# Side-chain replacements in a minibinder against FliL

The target is the flagellar protein FliL from Alphaproteobacteria: MRRRLFLVLLGSAAFGLAAGPVRAEAFMALATRTLRGDPARLGWSSLRAGFRVQFPVAASGRKFMDRQHDVMDAVERALERARYDPNGGAQERERLARLIEDTVRRAAPRGTVSRVYDVWIEAR

The starting design is a 93-residue minibinder: MNVTPLPVENTDLELEEMIVEGLEEAPDDASLEELMDVVQAVVERYIAEIEAAGEADGSWEYTFAFRLSGGRTLTVTVYHDPDGTLPIMFELA

At the site, binder strand 4 pairs through its backbone with target E25, F27 and A29, and its side chains reach target M28, L30, F55 and a neighbouring helix. Binder helix 2 covers target F27 and R52. All structures and outcomes here are computed predictions, untested by experiment.

Each candidate is made from the reference, the best design so far.

## 1. H80Y and E91I

Are H80Y and E91I deleterious to binding?

Result: No, they are predicted to be advantageous, and both enter the reference. On binder strand 4, E91 lies against target A58 and forms a salt bridge with target R62, whereas isoleucine only grazes target E25 and A58. Position 80, on strand 3, has no lasting contact either way. Elsewhere, binder T85 gains a hydrogen bond to target Q68 and contact with target M72. Neither replacement can be credited alone.

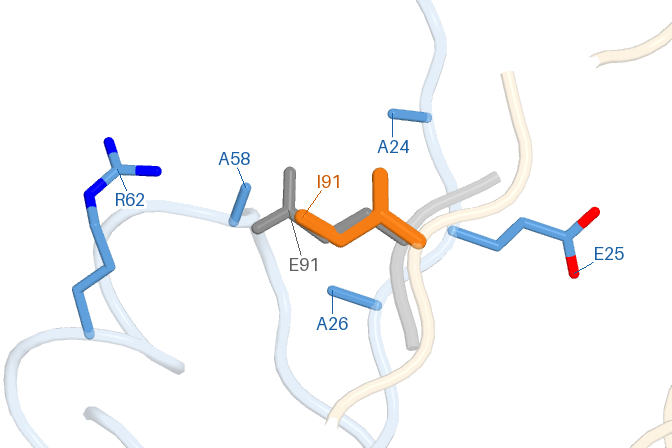
E91I near target E25, A58 and R62, with the old side chain gray, the new one orange and target residues blue. Throughout, dashed lines are the polar contacts of just the one model drawn; the text follows the consensus of the predictions, so the two can differ.

## 2. L32M, S69T and M89L

How do L32M, S69T and M89L affect the binder compared with the reference?

Result: The candidate probably outperforms the reference, and takes its place. On strand 4, leucine 89 keeps methionine's contacts with target M28 and G61 and adds F55 and R62. Helix position 32 still rests on target F27, loop position 69 makes no stable contact, and binder Y79 moves from target M65 to H69. A snugger hydrophobic fit at 89 is a plausible cause, though it is not isolated.

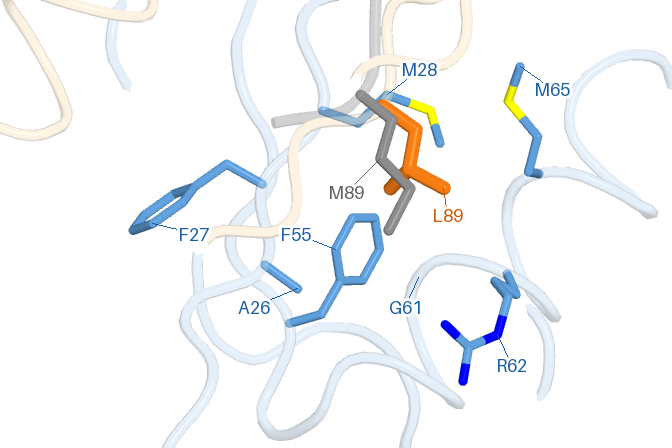
M89L among target M28, F55, G61 and R62.

## 3. Y79Q and I88W

Do Y79Q and I88W impair binding?

Result: Yes, predicted binding is severely impaired, and both are discarded. Binder Y79, on strand 3, normally touches target H69, while I88 pairs with the backbone of target A29. Now the binder shifts: Q79 pairs with target L7 and W88 with target F6, and the salt bridge from binder E33 to target R52 breaks. Losing the tyrosine ring, adding a bulky indole, or both may disfavor the original pairing.

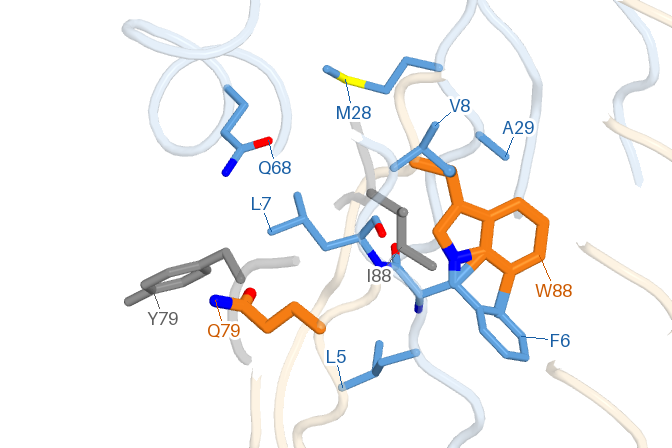
I88W and Y79Q with target F6, L7, M28 and A29.

## 4. P87V

Is P87V deleterious to binding?

Result: No, it is modelled as advantageous and is carried forward. Valine touches the same target residues as proline: M28, L30, M65 and Q68. Binder R72 gains a hydrogen bond to the backbone of target R23, while binder T85 loosens from target A31, T32 and Q68. Valine favors extended strands and restores the backbone NH that proline lacks, so the benefit may come from a more regular strand 4.

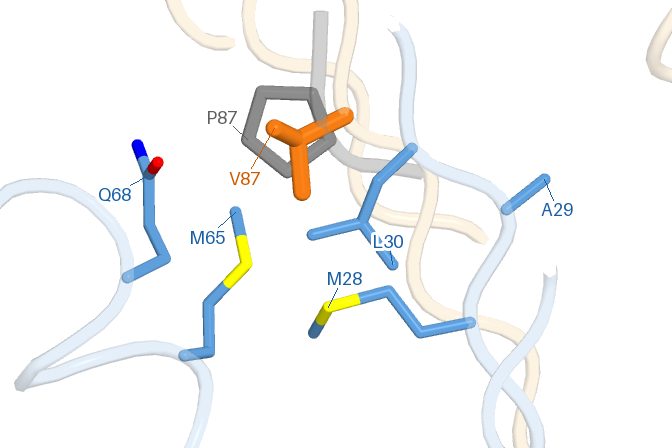
P87V beside target M28, L30, M65 and Q68.

## 5. L86V

How does L86V compare with the reference?

Result: It probably matches the reference, which stays unchanged. The backbone hydrogen bond of this strand 4 residue moves from target A31 to T32. The binder shifts, with its M32 and M36 leaving target F27 for M28. The new packing may offset the old.

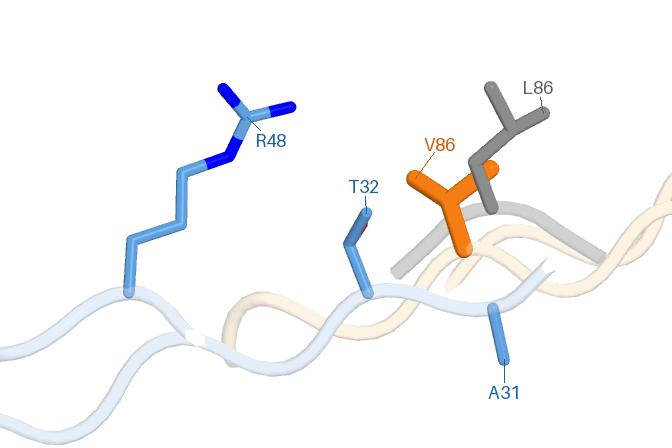
L86V near target A31, T32 and R48.

## 6. T85L

Does T85L impair binding?

Result: No, predicted binding is left intact, but the reference keeps threonine. Early in strand 4, T85 only brushes target A31, T32, R33, M72 and E76. Leucine settles against target M72, a suitable nonpolar partner, while binder V87 loses target M65. The two changes may cancel.

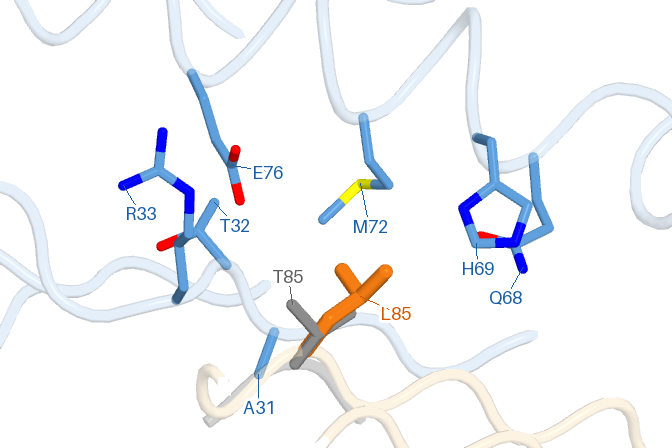
T85L near target T32, M72 and E76.

## 7. L89V

Is L89V deleterious to binding?

Result: Yes, it is predicted to be strongly deleterious, so leucine stays. Leucine nestles among target M28, F55, G61, R62 and M65, of which valine reaches only M65. The pose changes, binder V87 loses target M65, and binder I91 loses target A58. Valine is also hydrophobic, but apparently too short to fill this pocket.

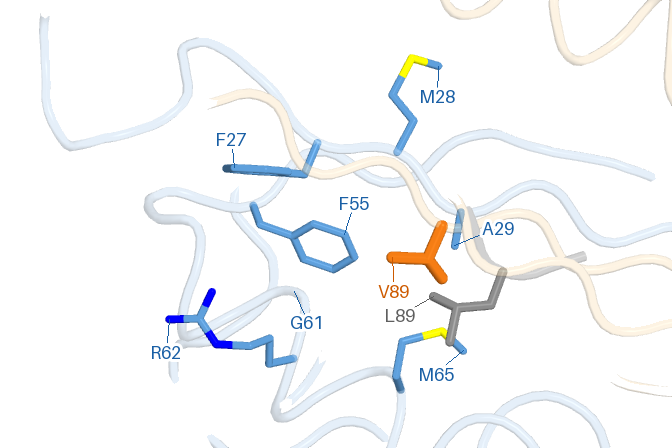
L89V among target M28, F55, G61 and M65.

## 8. Y79M and I88K

How does the candidate with Y79M and I88K fare?

Result: It probably underperforms the reference by a wide margin and is dropped. Position 79 leaves target H69 for F6 and V8, and position 88 switches its backbone pairing from target A29 to L7. In this displaced pose, binder E33 loses target R52 and Y117. As in candidate 3, changing both positions draws the binder toward the target's N-terminal segment, and their effects cannot be separated.

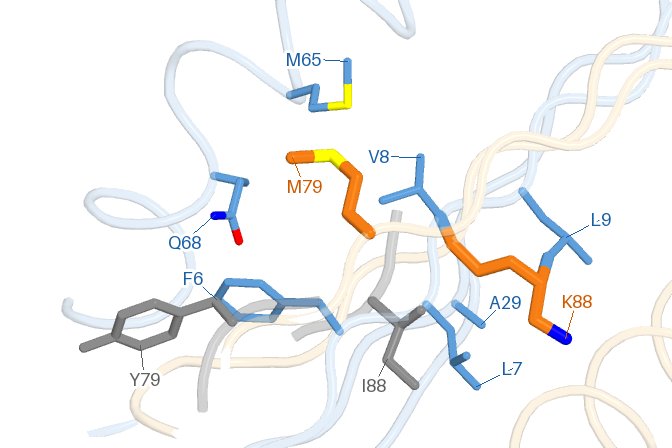
I88K and Y79M with target F6, L7, V8 and A29.

## 9. I19L, T75P and V87P

Do I19L, T75P and V87P impair binding?

Result: Yes, computed binding is greatly impaired, and none is kept. In the reference, I19 in helix 1 and T75 in strand 3 make no persistent target contact, while V87 meets target M28, L30, M65 and Q68. The candidate cannot be placed reliably, so its contacts offer no explanation. V87P undoes an earlier gain, and proline at 75 may disrupt the binder's own sheet.

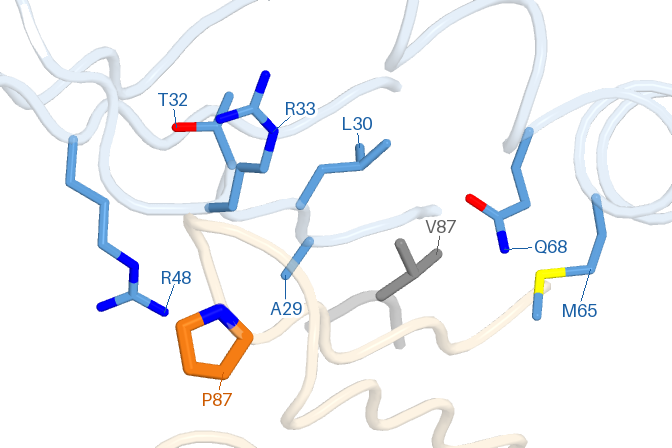
V87P near target L30, M65 and Q68, with the candidate laid onto the reference's pose.

## 10. R72F and V87F

Are R72F and V87F deleterious to binding?

Result: No, together they are predicted to be neutral, and the reference stands. On strand 3, F72 gives up arginine's salt bridge with target E25 and hydrogen bond to target R23. Binder F87 retains target L30 and Q68 but trades M28 and M65 for H69 and M72, and binder D83 gains backbone pairing with target T34. A larger nonpolar residue seems to fit at 87, at least in this combination.

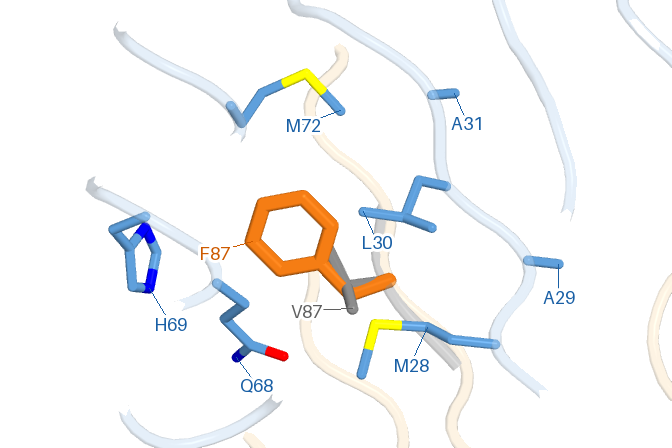
V87F beside target L30, Q68, H69 and M72.

## 11. Y79F

How does Y79F affect the binder?

Result: The candidate probably matches the reference, which retains tyrosine. Either ring lies against target H69, suggesting that the hydroxyl contributes little here.

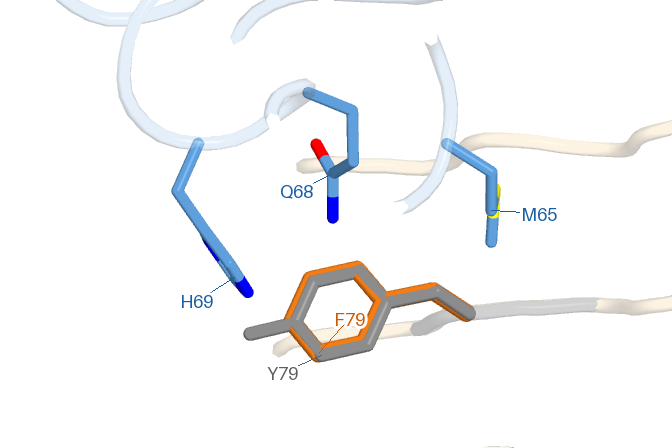
Y79F near target M65, Q68 and H69.

## 12. L86E and V87E

Do L86E and V87E impair binding?

Result: Yes, binding is expected to weaken, and both are rejected. Binder E86 keeps its backbone bond to target A31 and adds a salt bridge with target R48. Binder E87 hydrogen-bonds to target Q68 but loses M65, and binder L89 loses target M28. The cost of placing a charge against nonpolar target M28 and L30 may outweigh the new polar bonds, though E86 could share responsibility.

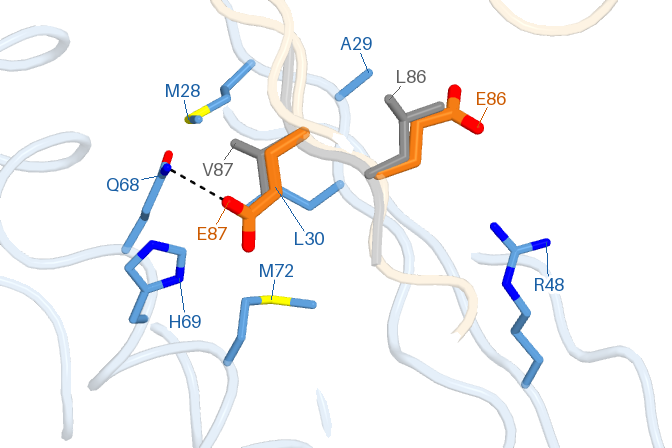
V87E and L86E with target M28, L30, R48 and Q68.

## 13. Q40E

Is Q40E deleterious to binding?

Result: No, it is computed to be neutral and is not adopted. On helix 2, glutamine's hydrogen bond to target R52 becomes a salt bridge, and the glutamate also touches target A29. Binder E33 and D37 already pair with that arginine, so another acid may have little to add.

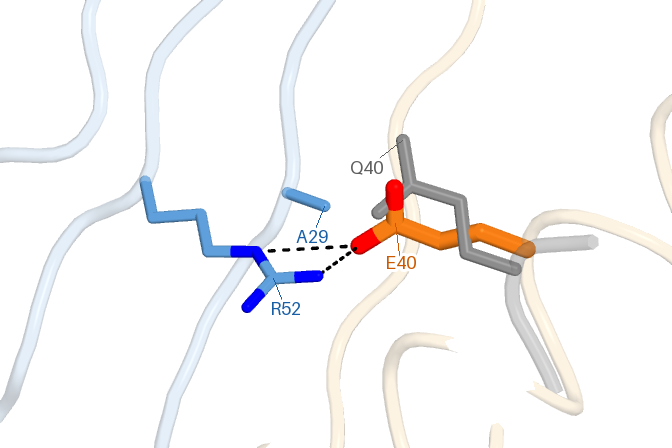
Q40E beside target A29 and R52.

## 14. L89H and L92V

How does the candidate with L89H and L92V compare with the reference?

Result: It probably underperforms, so both leucines stay. Histidine 89 still touches target M28, G61 and M65 but loses F55 and R62, and binder I91 loses target A58. Further along strand 4, position 92 keeps its backbone bond to target E25. A polar ring in a largely nonpolar pocket is the likelier cause, although L92V is not tested separately.

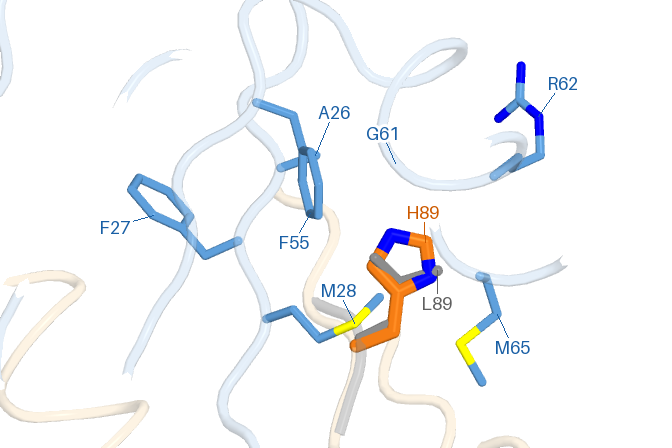
L89H among target M28, F55, R62 and M65.

## 15. E33D and T85R

Do E33D and T85R impair binding?

Result: No, modelled binding is left intact, and the reference is unchanged. On helix 2, the shorter D33 retains target R52 and Y117 while avoiding the like charge of target D118. Where threonine makes only glancing contact, R85 forms salt bridges with target D73 and E76, hydrogen-bonds to H69 and lies against M72. These bring no clear gain, perhaps because water competes for surface charges.

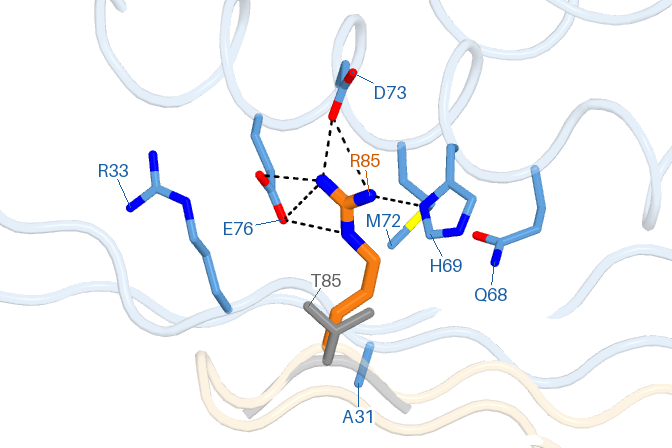
T85R near target H69, M72, D73 and E76.

## 16. R72H

Is R72H deleterious to binding?

Result: No, the prediction is neutral, and arginine stays. Histidine loses the salt bridge with target E25 and the bond to the backbone of target R23, merely skimming target V22. Consistent with candidate 10, these polar links appear dispensable.

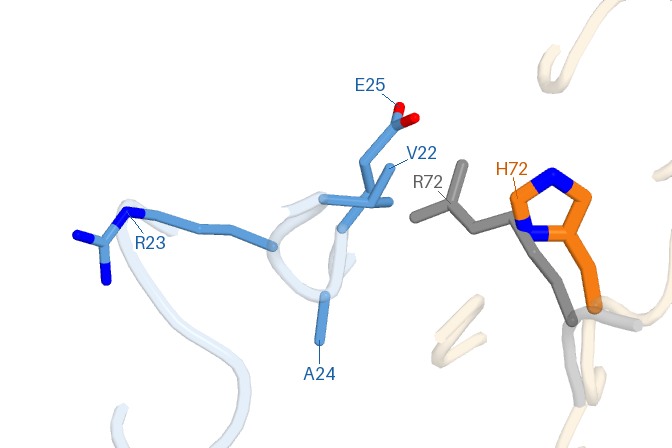
R72H near target V22, R23 and E25.

## 17. T85W and L86Y

How do T85W and L86Y affect the binder?

Result: The candidate probably matches the reference and is not carried forward. Tryptophan turns threonine's light contacts into packing against target T32, Q68, H69 and M72. Tyrosine 86 keeps the backbone bond to target A31 and also leans on it. As with T85L, binder V87 loses target M65, which may offset the added surface.

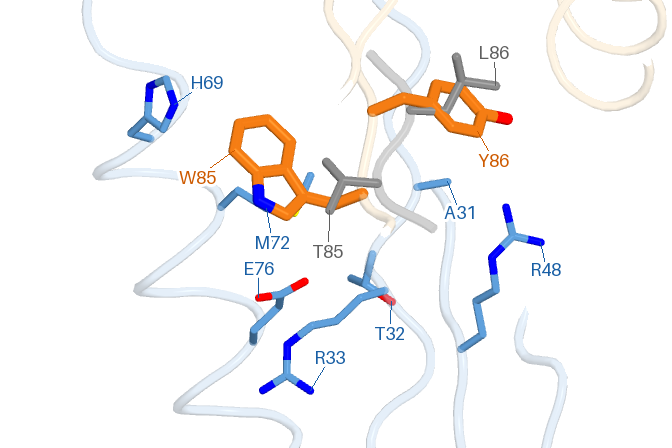
T85W and L86Y with target A31, T32, H69 and M72.

## What FliL wants from a binder

The best design overall is candidate 4, which carries L32M, S69T, H80Y, P87V, M89L and E91I: MNVTPLPVENTDLELEEMIVEGLEEAPDDASMEELMDVVQAVVERYIAEIEAAGEADGSWEYTFAFRLTGGRTLTVTVYYDPDGTLVILFILA

It is predicted to be far better than the start, and its interface is modelled with confidence.

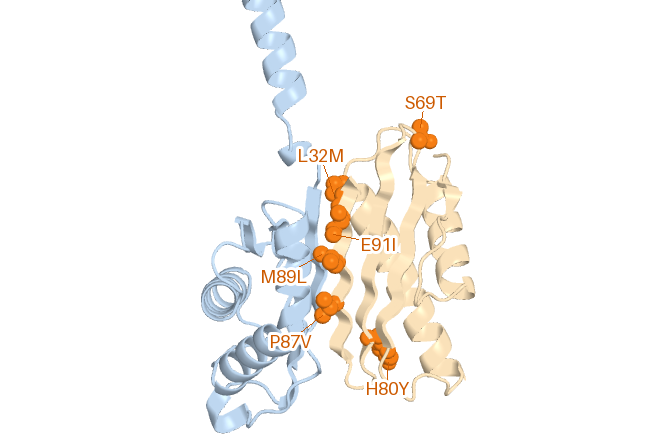
The final complex, with the target pale blue, the binder pale orange and side chains that differ from the start as orange spheres.

The predictions favor a binder strand whose positions 86, 88, 90 and 92 pair with the backbones of target A31, A29, F27 and E25. Between them, nonpolar side chains face the target: valine at 87 against target M28 and L30, isoleucine at 91 against target A58 and R62, and especially leucine at 89, reaching target F55. On helix 2, binder M32 and M36 cover target F27, while acids at 33 and 37 meet target R52. Either tyrosine or phenylalanine at 79 suits target H69.

The predictions disfavor valine at binder position 89 and proline at 87. Combined replacements also caution against histidine at 89, acids at 86 and 87, proline within strand 3, and removing the ring at 79 while putting a bulky or charged residue at 88. Extra contacts from position 85 and another salt bridge from 40 bring no clear predicted benefit.